Target, a thioesterase family protein: MNSKVFPKSFFEIDNSNPSVFHPTPQSKGPWDPTTLHGRVISGLAAYEVERFHIPESDKENLQLARLTVDMFRPAPMSALTVRNEVVRSGRRIKVVEVKIEANVPNRGQVEIARSSAVILRRSKNPPGDIWTPPEWEINPPSEDLPYPSENDPQSNSIWHSVSPEVSTKENFLPLKRLWIRETHNLVSGVMPSQLVKVAQVADFANPGANSGTNGLNYINADACLYLHRDPVGMWIGTDSFYHGADSGVSVGTITLYDKEGRFGTSNVCALGQER

Starting minibinder: SDKVIEVIKLVNEMAQKPDKEKADKVKELLKEVKKDEKALDALANYGYFIAAMFGAKDFKKVRKKVKKLIDKILKSDDENLVYGLGVYASSFAN

Predicted structure:
Amino acid sequence: MNSKVFPKSFFEIDNSNPSVFHPTPQSKGPWDPTTLHGRVISGLAAYEVERFHIPESDKENLQLARLTVDMFRPAPMSALTVRNEVVRSGRRIKVVEVKIEANVPNRGQVEIARSSAVILRRSKNPPGDIWTPPEWEINPPSEDLPYPSENDPQSNSIWHSVSPEVSTKENFLPLKRLWIRETHNLVSGVMPSQLVKVAQVADFANPGANSGTNGLNYINADACLYLHRDPVGMWIGTDSFYHGADSGVSVGTITLYDKEGRFGTSNVCALGQER
Amino acid sequence: SDKVIEVIKLVNEMAQKPDKEKADKVKELLKEVKKDEKALDALANYGYFIAAMFGAKDFKKVRKKVKKLIDKILKSDDENLVYGLGVYASSFAN
């Protein structure tokens, strides 16, 4: 089993307009209690692309290979309108743009995020060998690791994470590896797809790569996800392998793993917060 | 500190393979951690370290949540609470 239906969700689709998504309190972000988490915006972009452009009848032949999400401003805790447009339609390559709008207090209807998706048609790998860097020797959590009951305080967490190694303040940067599983549906009553799950994890490139001894003091402006295959199983591993920063601008990168190995990357650029 | 490290190691092992003997050992260690303010601070600091990676700024809030979780685990016959402790750090980020 790659996923499950959860009792809690980040959005409900509007009863009359399938382009409108109503956030639940569960979608609250860490920066401001009146705004949404960046991860649910990334998930929403993936959901939109998948439902319109990766039909079940052709899903085995299509790979969402790139999903970029530009976050223009904090998403308010209000209804979001999501639209998509085909930018390029070819036999083996399709490019889709997603626009996400919200009614922002004192500004009206505003585009809060934009996504670009590249969908590639699967075929066979060319023959020959290509050097790759060494992989993390993974040890993912059990697929059957229990979820807490709904009455447990842990049931309110919007993701679960397991650290595969003991980390300390002094050495956490070289060992910033996590396994993450979802605890919420993106859309109420809908089992989250593997693409929605990894899109939500892609936002973790910022905390994974840009956190330090004083916590996370960078705010990402984007999340750029690249996949050569869909993830398998309940757990997605993040291995933070790059952080660079100069004059308040940082770049962070994670490599994505599942129980079968490495399957993609996520990158962010971020602004330092004055403290 | 040695008790807290052992708790974290056992919890990580149980995340890969549930084990009743290890779960019972964790509960025994948590009884000792709860009574030792330095051990409780060390476990709470580990949880805060993870939560701070995701934006948390309030150690006292994290410490309070950790203590509540320990209390719930020690009062319960539900072994799944102990098996789920391996995911406790994510609870503190929210």

All structures and binding effects here are computed estimates that await experimental testing.

## Mutant 1

Problem: Should I prioritize a binder with histidine in place of Asn12 and lysine in place of Ala52?

Solution: No, predicted binding falls. Asn12 and Ala52 hydrogen-bond to the target backbone at Ser163 and Leu216, respectively. Larger side chains may disturb these bonds, but the mutant cannot be placed reliably.

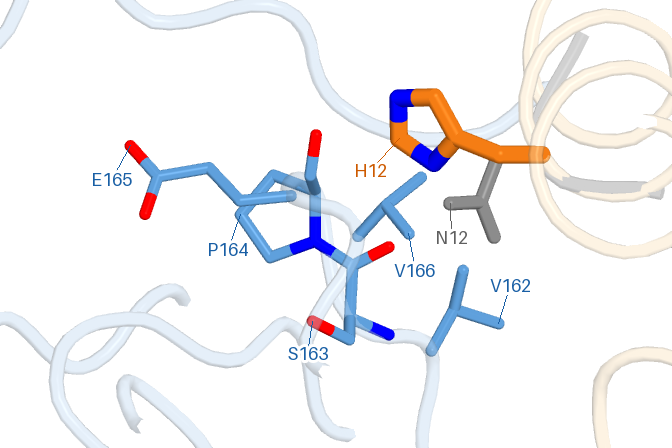
Histidine (orange) in place of Asn12 (gray), with target residues Val162 through Val166 (blue). In every panel, a dashed line is a polar contact in that particular model; the text follows the consensus of the predictions, so the two can differ.

## Mutant 2

Problem: Would a mutant with isoleucine in place of Val87 and glycine in place of Ser90 bind the target better or worse than the starting design?

Solution: Neither; predicted binding is about the same, so the start remains the reference. Ile87 keeps target His160 and adds Leu145, while Gly90 loses serine's hydrogen bond and most packing with target Trp159. The effects may cancel.

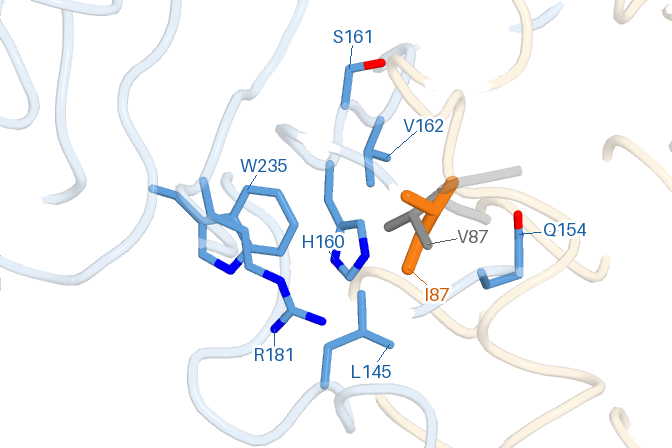
Isoleucine in place of Val87, with target Leu145 and His160.

## Mutant 3

Problem: Do leucine in place of Phe49 and isoleucine in place of Val87 improve complementarity?

Solution: Yes, modelled binding improves, making this the reference. Leu49 preserves contact with target Phe172, and Ile87's extra carbon again reaches target Leu145. With Ser90 retained, that added hydrophobic packing may now pay off.

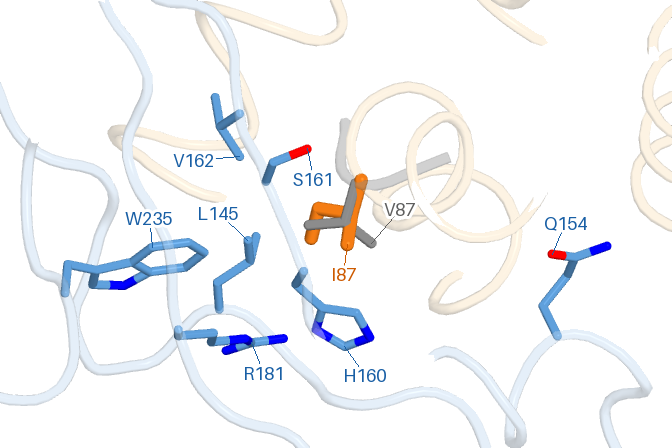
Isoleucine in place of Val87, with target Leu145, His160 and Val162.

## Mutant 4

Problem: If I introduce lysine in place of Ala42, arginine in place of Asn45 and threonine in place of Ala52, does binding go down?

Solution: No, it is predicted to rise, and all three join the reference. In this third helix, positions 42 and 45 make no lasting target contact before or after, and Thr52 keeps alanine's backbone hydrogen bond to target Leu216. The contacts leave the gain unexplained.

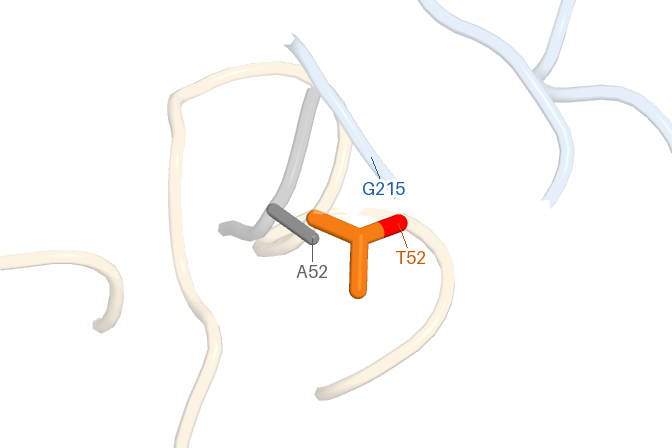
Threonine in place of Ala52, with target Gly215.

## Mutant 5

Problem: Should I prioritize histidine in place of Met53 and valine in place of Ile87?

Solution: No, computed binding falls sharply. Met53 lies against target Pro174, Leu175 and Leu178; histidine meets Leu178 and Phe204, a greasy setting that probably suits its polar ring poorly. Val87 loses target Pro148, though it gains Val162 and a backbone bond to Ser161.

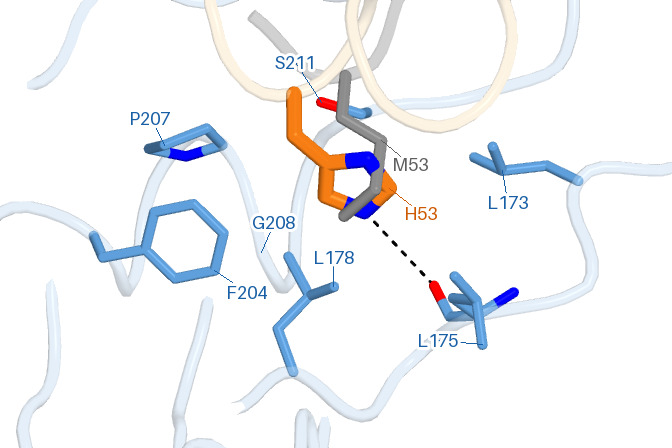
Histidine in place of Met53, with target Leu175, Leu178 and Phe204.

## Mutant 6

Problem: Would a mutant with leucine in place of Gln16 and glutamate in place of Leu81 bind better or worse?

Solution: Far worse than the reference, by prediction. Leucine cannot reproduce glutamine's side-chain hydrogen bond to target Asn139, although its backbone bonds to Ser142. Glu81 puts negative charge beside target Asp152, where leucine rested, suggesting repulsion.

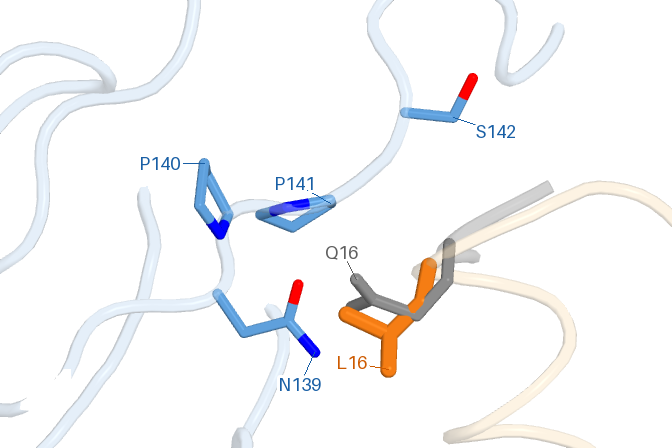
Leucine in place of Gln16, with target Asn139 through Ser142.

## Mutant 7

Problem: Do isoleucine in place of Met53 and leucine in place of Gly86 improve the fit?

Solution: Yes, predicted binding improves, and this becomes the reference. Ile53 keeps target Leu178, trades Pro174 and Leu175 for Phe204, and bonds through its backbone to Ser211. Where glycine only grazed the target, Leu86 nestles against Leu145 and Val162. Either substitution may bury more nonpolar surface.

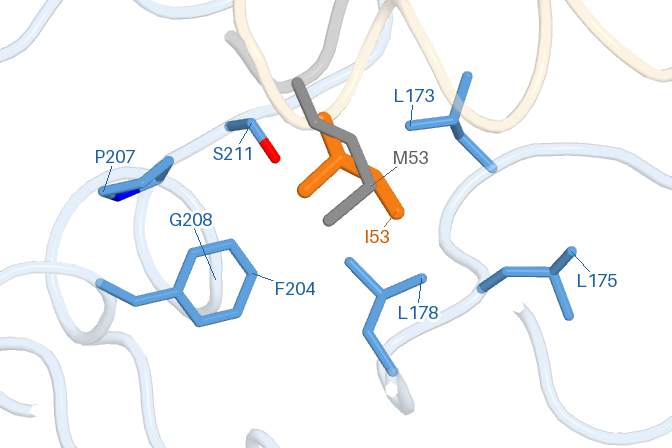
Isoleucine in place of Met53, with target Leu178, Phe204 and Ser211.

## Mutant 8

Problem: With leucine in place of Gly55, lysine in place of Tyr83 and leucine in place of Tyr88, does binding go down?

Solution: Yes, predicted binding drops steeply, and no dependable bound structure emerges. In the reference, Tyr83 covers target Leu145 and Pro146, while Tyr88 contacts target Pro148, Gln154 and His160 and hydrogen-bonds to Asp152. Losing both rings is probably costly, and Leu55 may crowd its loop near target Gly215.

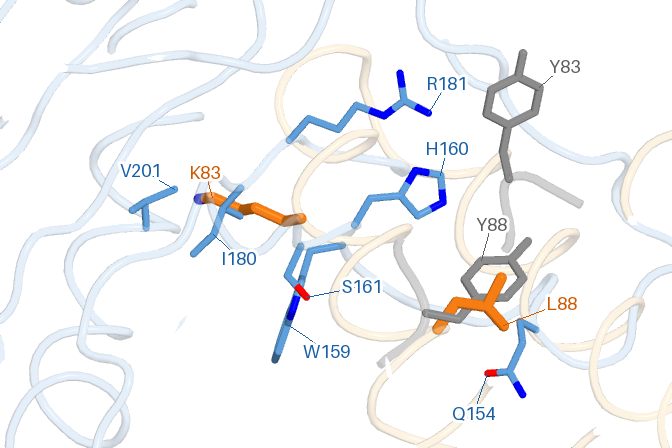
Leucine in place of Tyr88 and lysine in place of Tyr83, overlaid on the reference pose, with target Gln154 and His160.

## Mutant 9

Problem: Are threonine in place of Lys57 and arginine in place of Tyr88 worth prioritizing?

Solution: No, expected binding falls. Thr57 keeps target Asn214 but loses the hydrogen bond to Arg275's backbone. Arg88 forms a salt bridge with target Asp152 and a hydrogen bond to Gln154, yet leaves Pro148 and His160. The new polar contacts apparently cannot cover these losses.

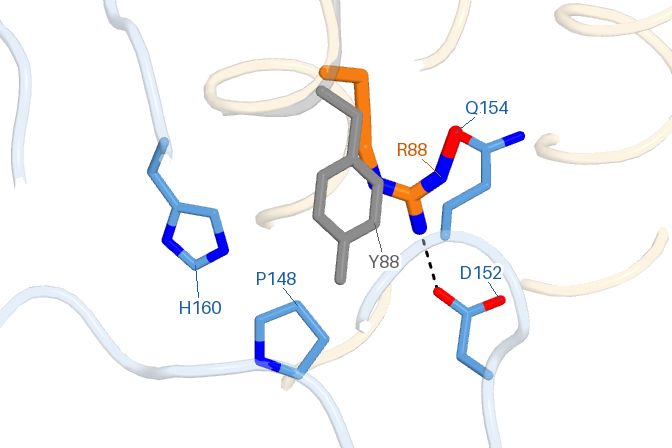
Arginine in place of Tyr88, with target Pro148, Asp152, Gln154 and His160.

## Mutant 10

Problem: Would a mutant with tryptophan in place of Leu49, aspartate in place of Thr52 and histidine in place of Lys57 bind better or worse than the reference?

Solution: It is computed to bind much worse. Trp49 reaches target Pro174, whereas leucine only brushed Phe172. However, Asp52 gives up target Leu173, and His57 loses target Asn214 and the Arg275 bond, losses that plausibly dominate.

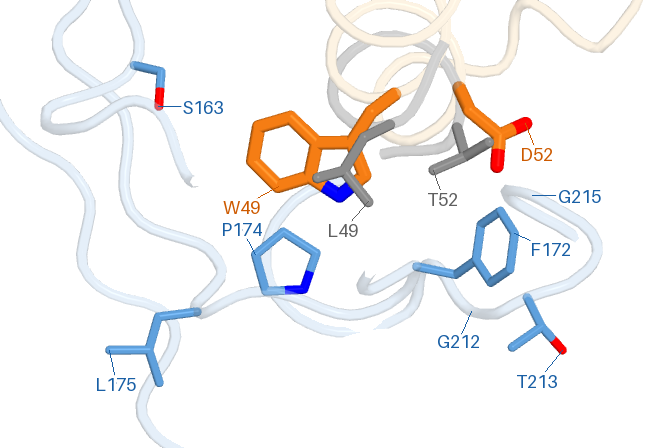
Tryptophan in place of Leu49 and aspartate in place of Thr52, with target Phe172, Pro174 and Gly215.

## Mutant 11

Problem: Do isoleucine in place of Val26, glutamine in place of Thr52 and methionine in place of Ile53 improve complementarity?

Solution: No, modelled binding worsens. Position 26 stays out of the interface. Gln52 exchanges target Leu173 for Gly215 and Leu216, and Met53 exchanges target Phe204 for Pro207, losing its bond to Ser211. Compact, branched side chains may fit this stretch better.

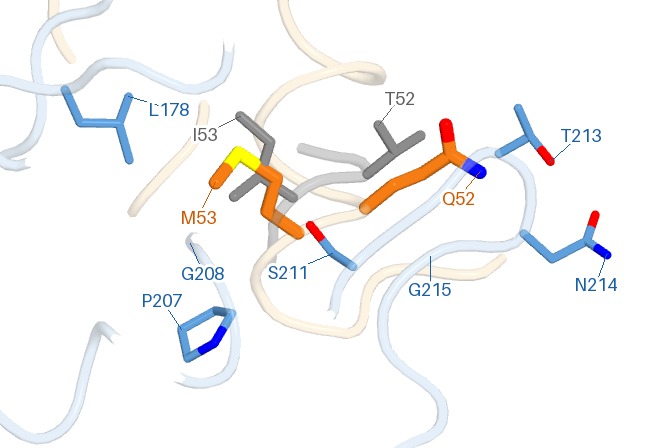
Methionine in place of Ile53 and glutamine in place of Thr52, with target Leu178, Pro207 and Gly215.

## Mutant 12

Problem: If I put valine in place of Leu49 and tyrosine in place of Lys57, does binding drop?

Solution: Yes, the predicted drop is large. Valine, like leucine, only skims the target. Tyr57 hydrogen-bonds to target Leu216 and Arg275 but leaves Asn214, while binder residues Gln16, Asp78 and Leu86 lose contacts. The stiff ring may unsettle the wider fit.

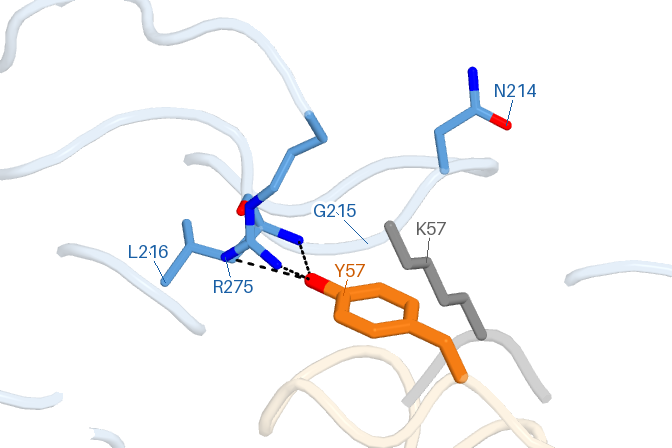
Tyrosine in place of Lys57, with target Asn214, Leu216 and Arg275.

## Mutant 13

Problem: Should I prioritize histidine in place of Asn12 and threonine in place of Asp78?

Solution: No, predicted binding falls greatly, and the mutant's placement is uncertain. In the reference, Asn12 and Asp78 hydrogen-bond to the target backbone at Val166 and Ser149, respectively. Disrupting these bonds could outweigh removing Asp78's charge from beside target Asp152.

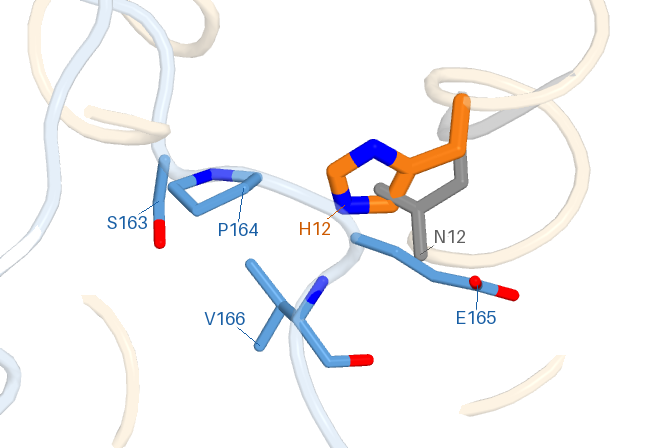
Histidine in place of Asn12, overlaid on the reference pose, with target Ser163 through Val166.

## Mutant 14

Problem: Would a mutant with glutamate in place of Pro18 and leucine in place of Ser91 bind the target better or worse than the reference?

Solution: Far worse, as modelled. Glu18 abandons proline's contacts with target Asp144 and Pro146, while Leu91 presses on target Gln154, which serine hardly reached. The binder shifts and Ile53 loses target Leu178; either substitution could be responsible.

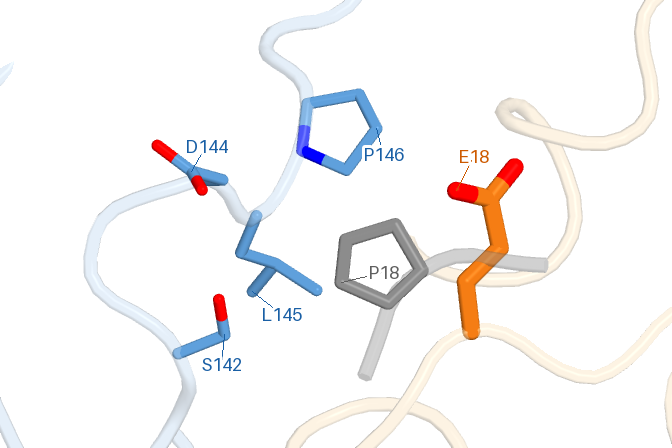
Glutamate in place of Pro18, with target Asp144 and Pro146.

## What the predictions favor

Mutant 7 is the best design, predicted to bind far better than the start. It carries Lys42, Arg45, Leu49, Thr52, Ile53, Leu86 and Ile87.

Final sequence: SDKVIEVIKLVNEMAQKPDKEKADKVKELLKEVKKDEKALDKLARYGYLIATIFGAKDFKKVRKKVKKLIDKILKSDDENLVYGLLIYASSFAN

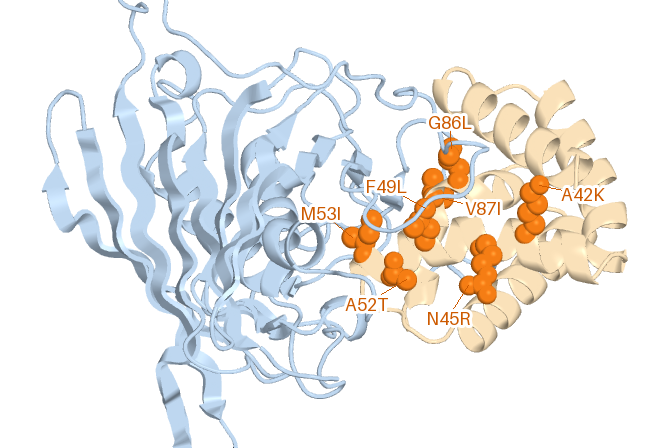
The final complex, with the target pale blue, the binder pale orange and substituted side chains as orange spheres.

Because substitutions come in groups, individual preferences are inferences. The predictions favor two hydrophobic patches. On the binder's third helix, Ile53 and Phe54 cover target Leu178 and Phe204, with compact Thr52 against target Leu173. On the fifth, aliphatic Leu86 and Ile87 and aromatic Tyr83 and Tyr88 cover target Leu145, Pro146, Pro148, His160 and Val162. Around these, they favor keeping binder Asn12, Gln16, Lys57 and Asp78 for hydrogen bonds to the target backbone, along with Pro18 for packing and Ser90 for its hydroxyl.

They disfavor mutants that put histidine at binder position 12 or 53, charge at 52, or an acid at 81 beside target Asp152, and those that replace Lys57 or the fifth helix's tyrosines.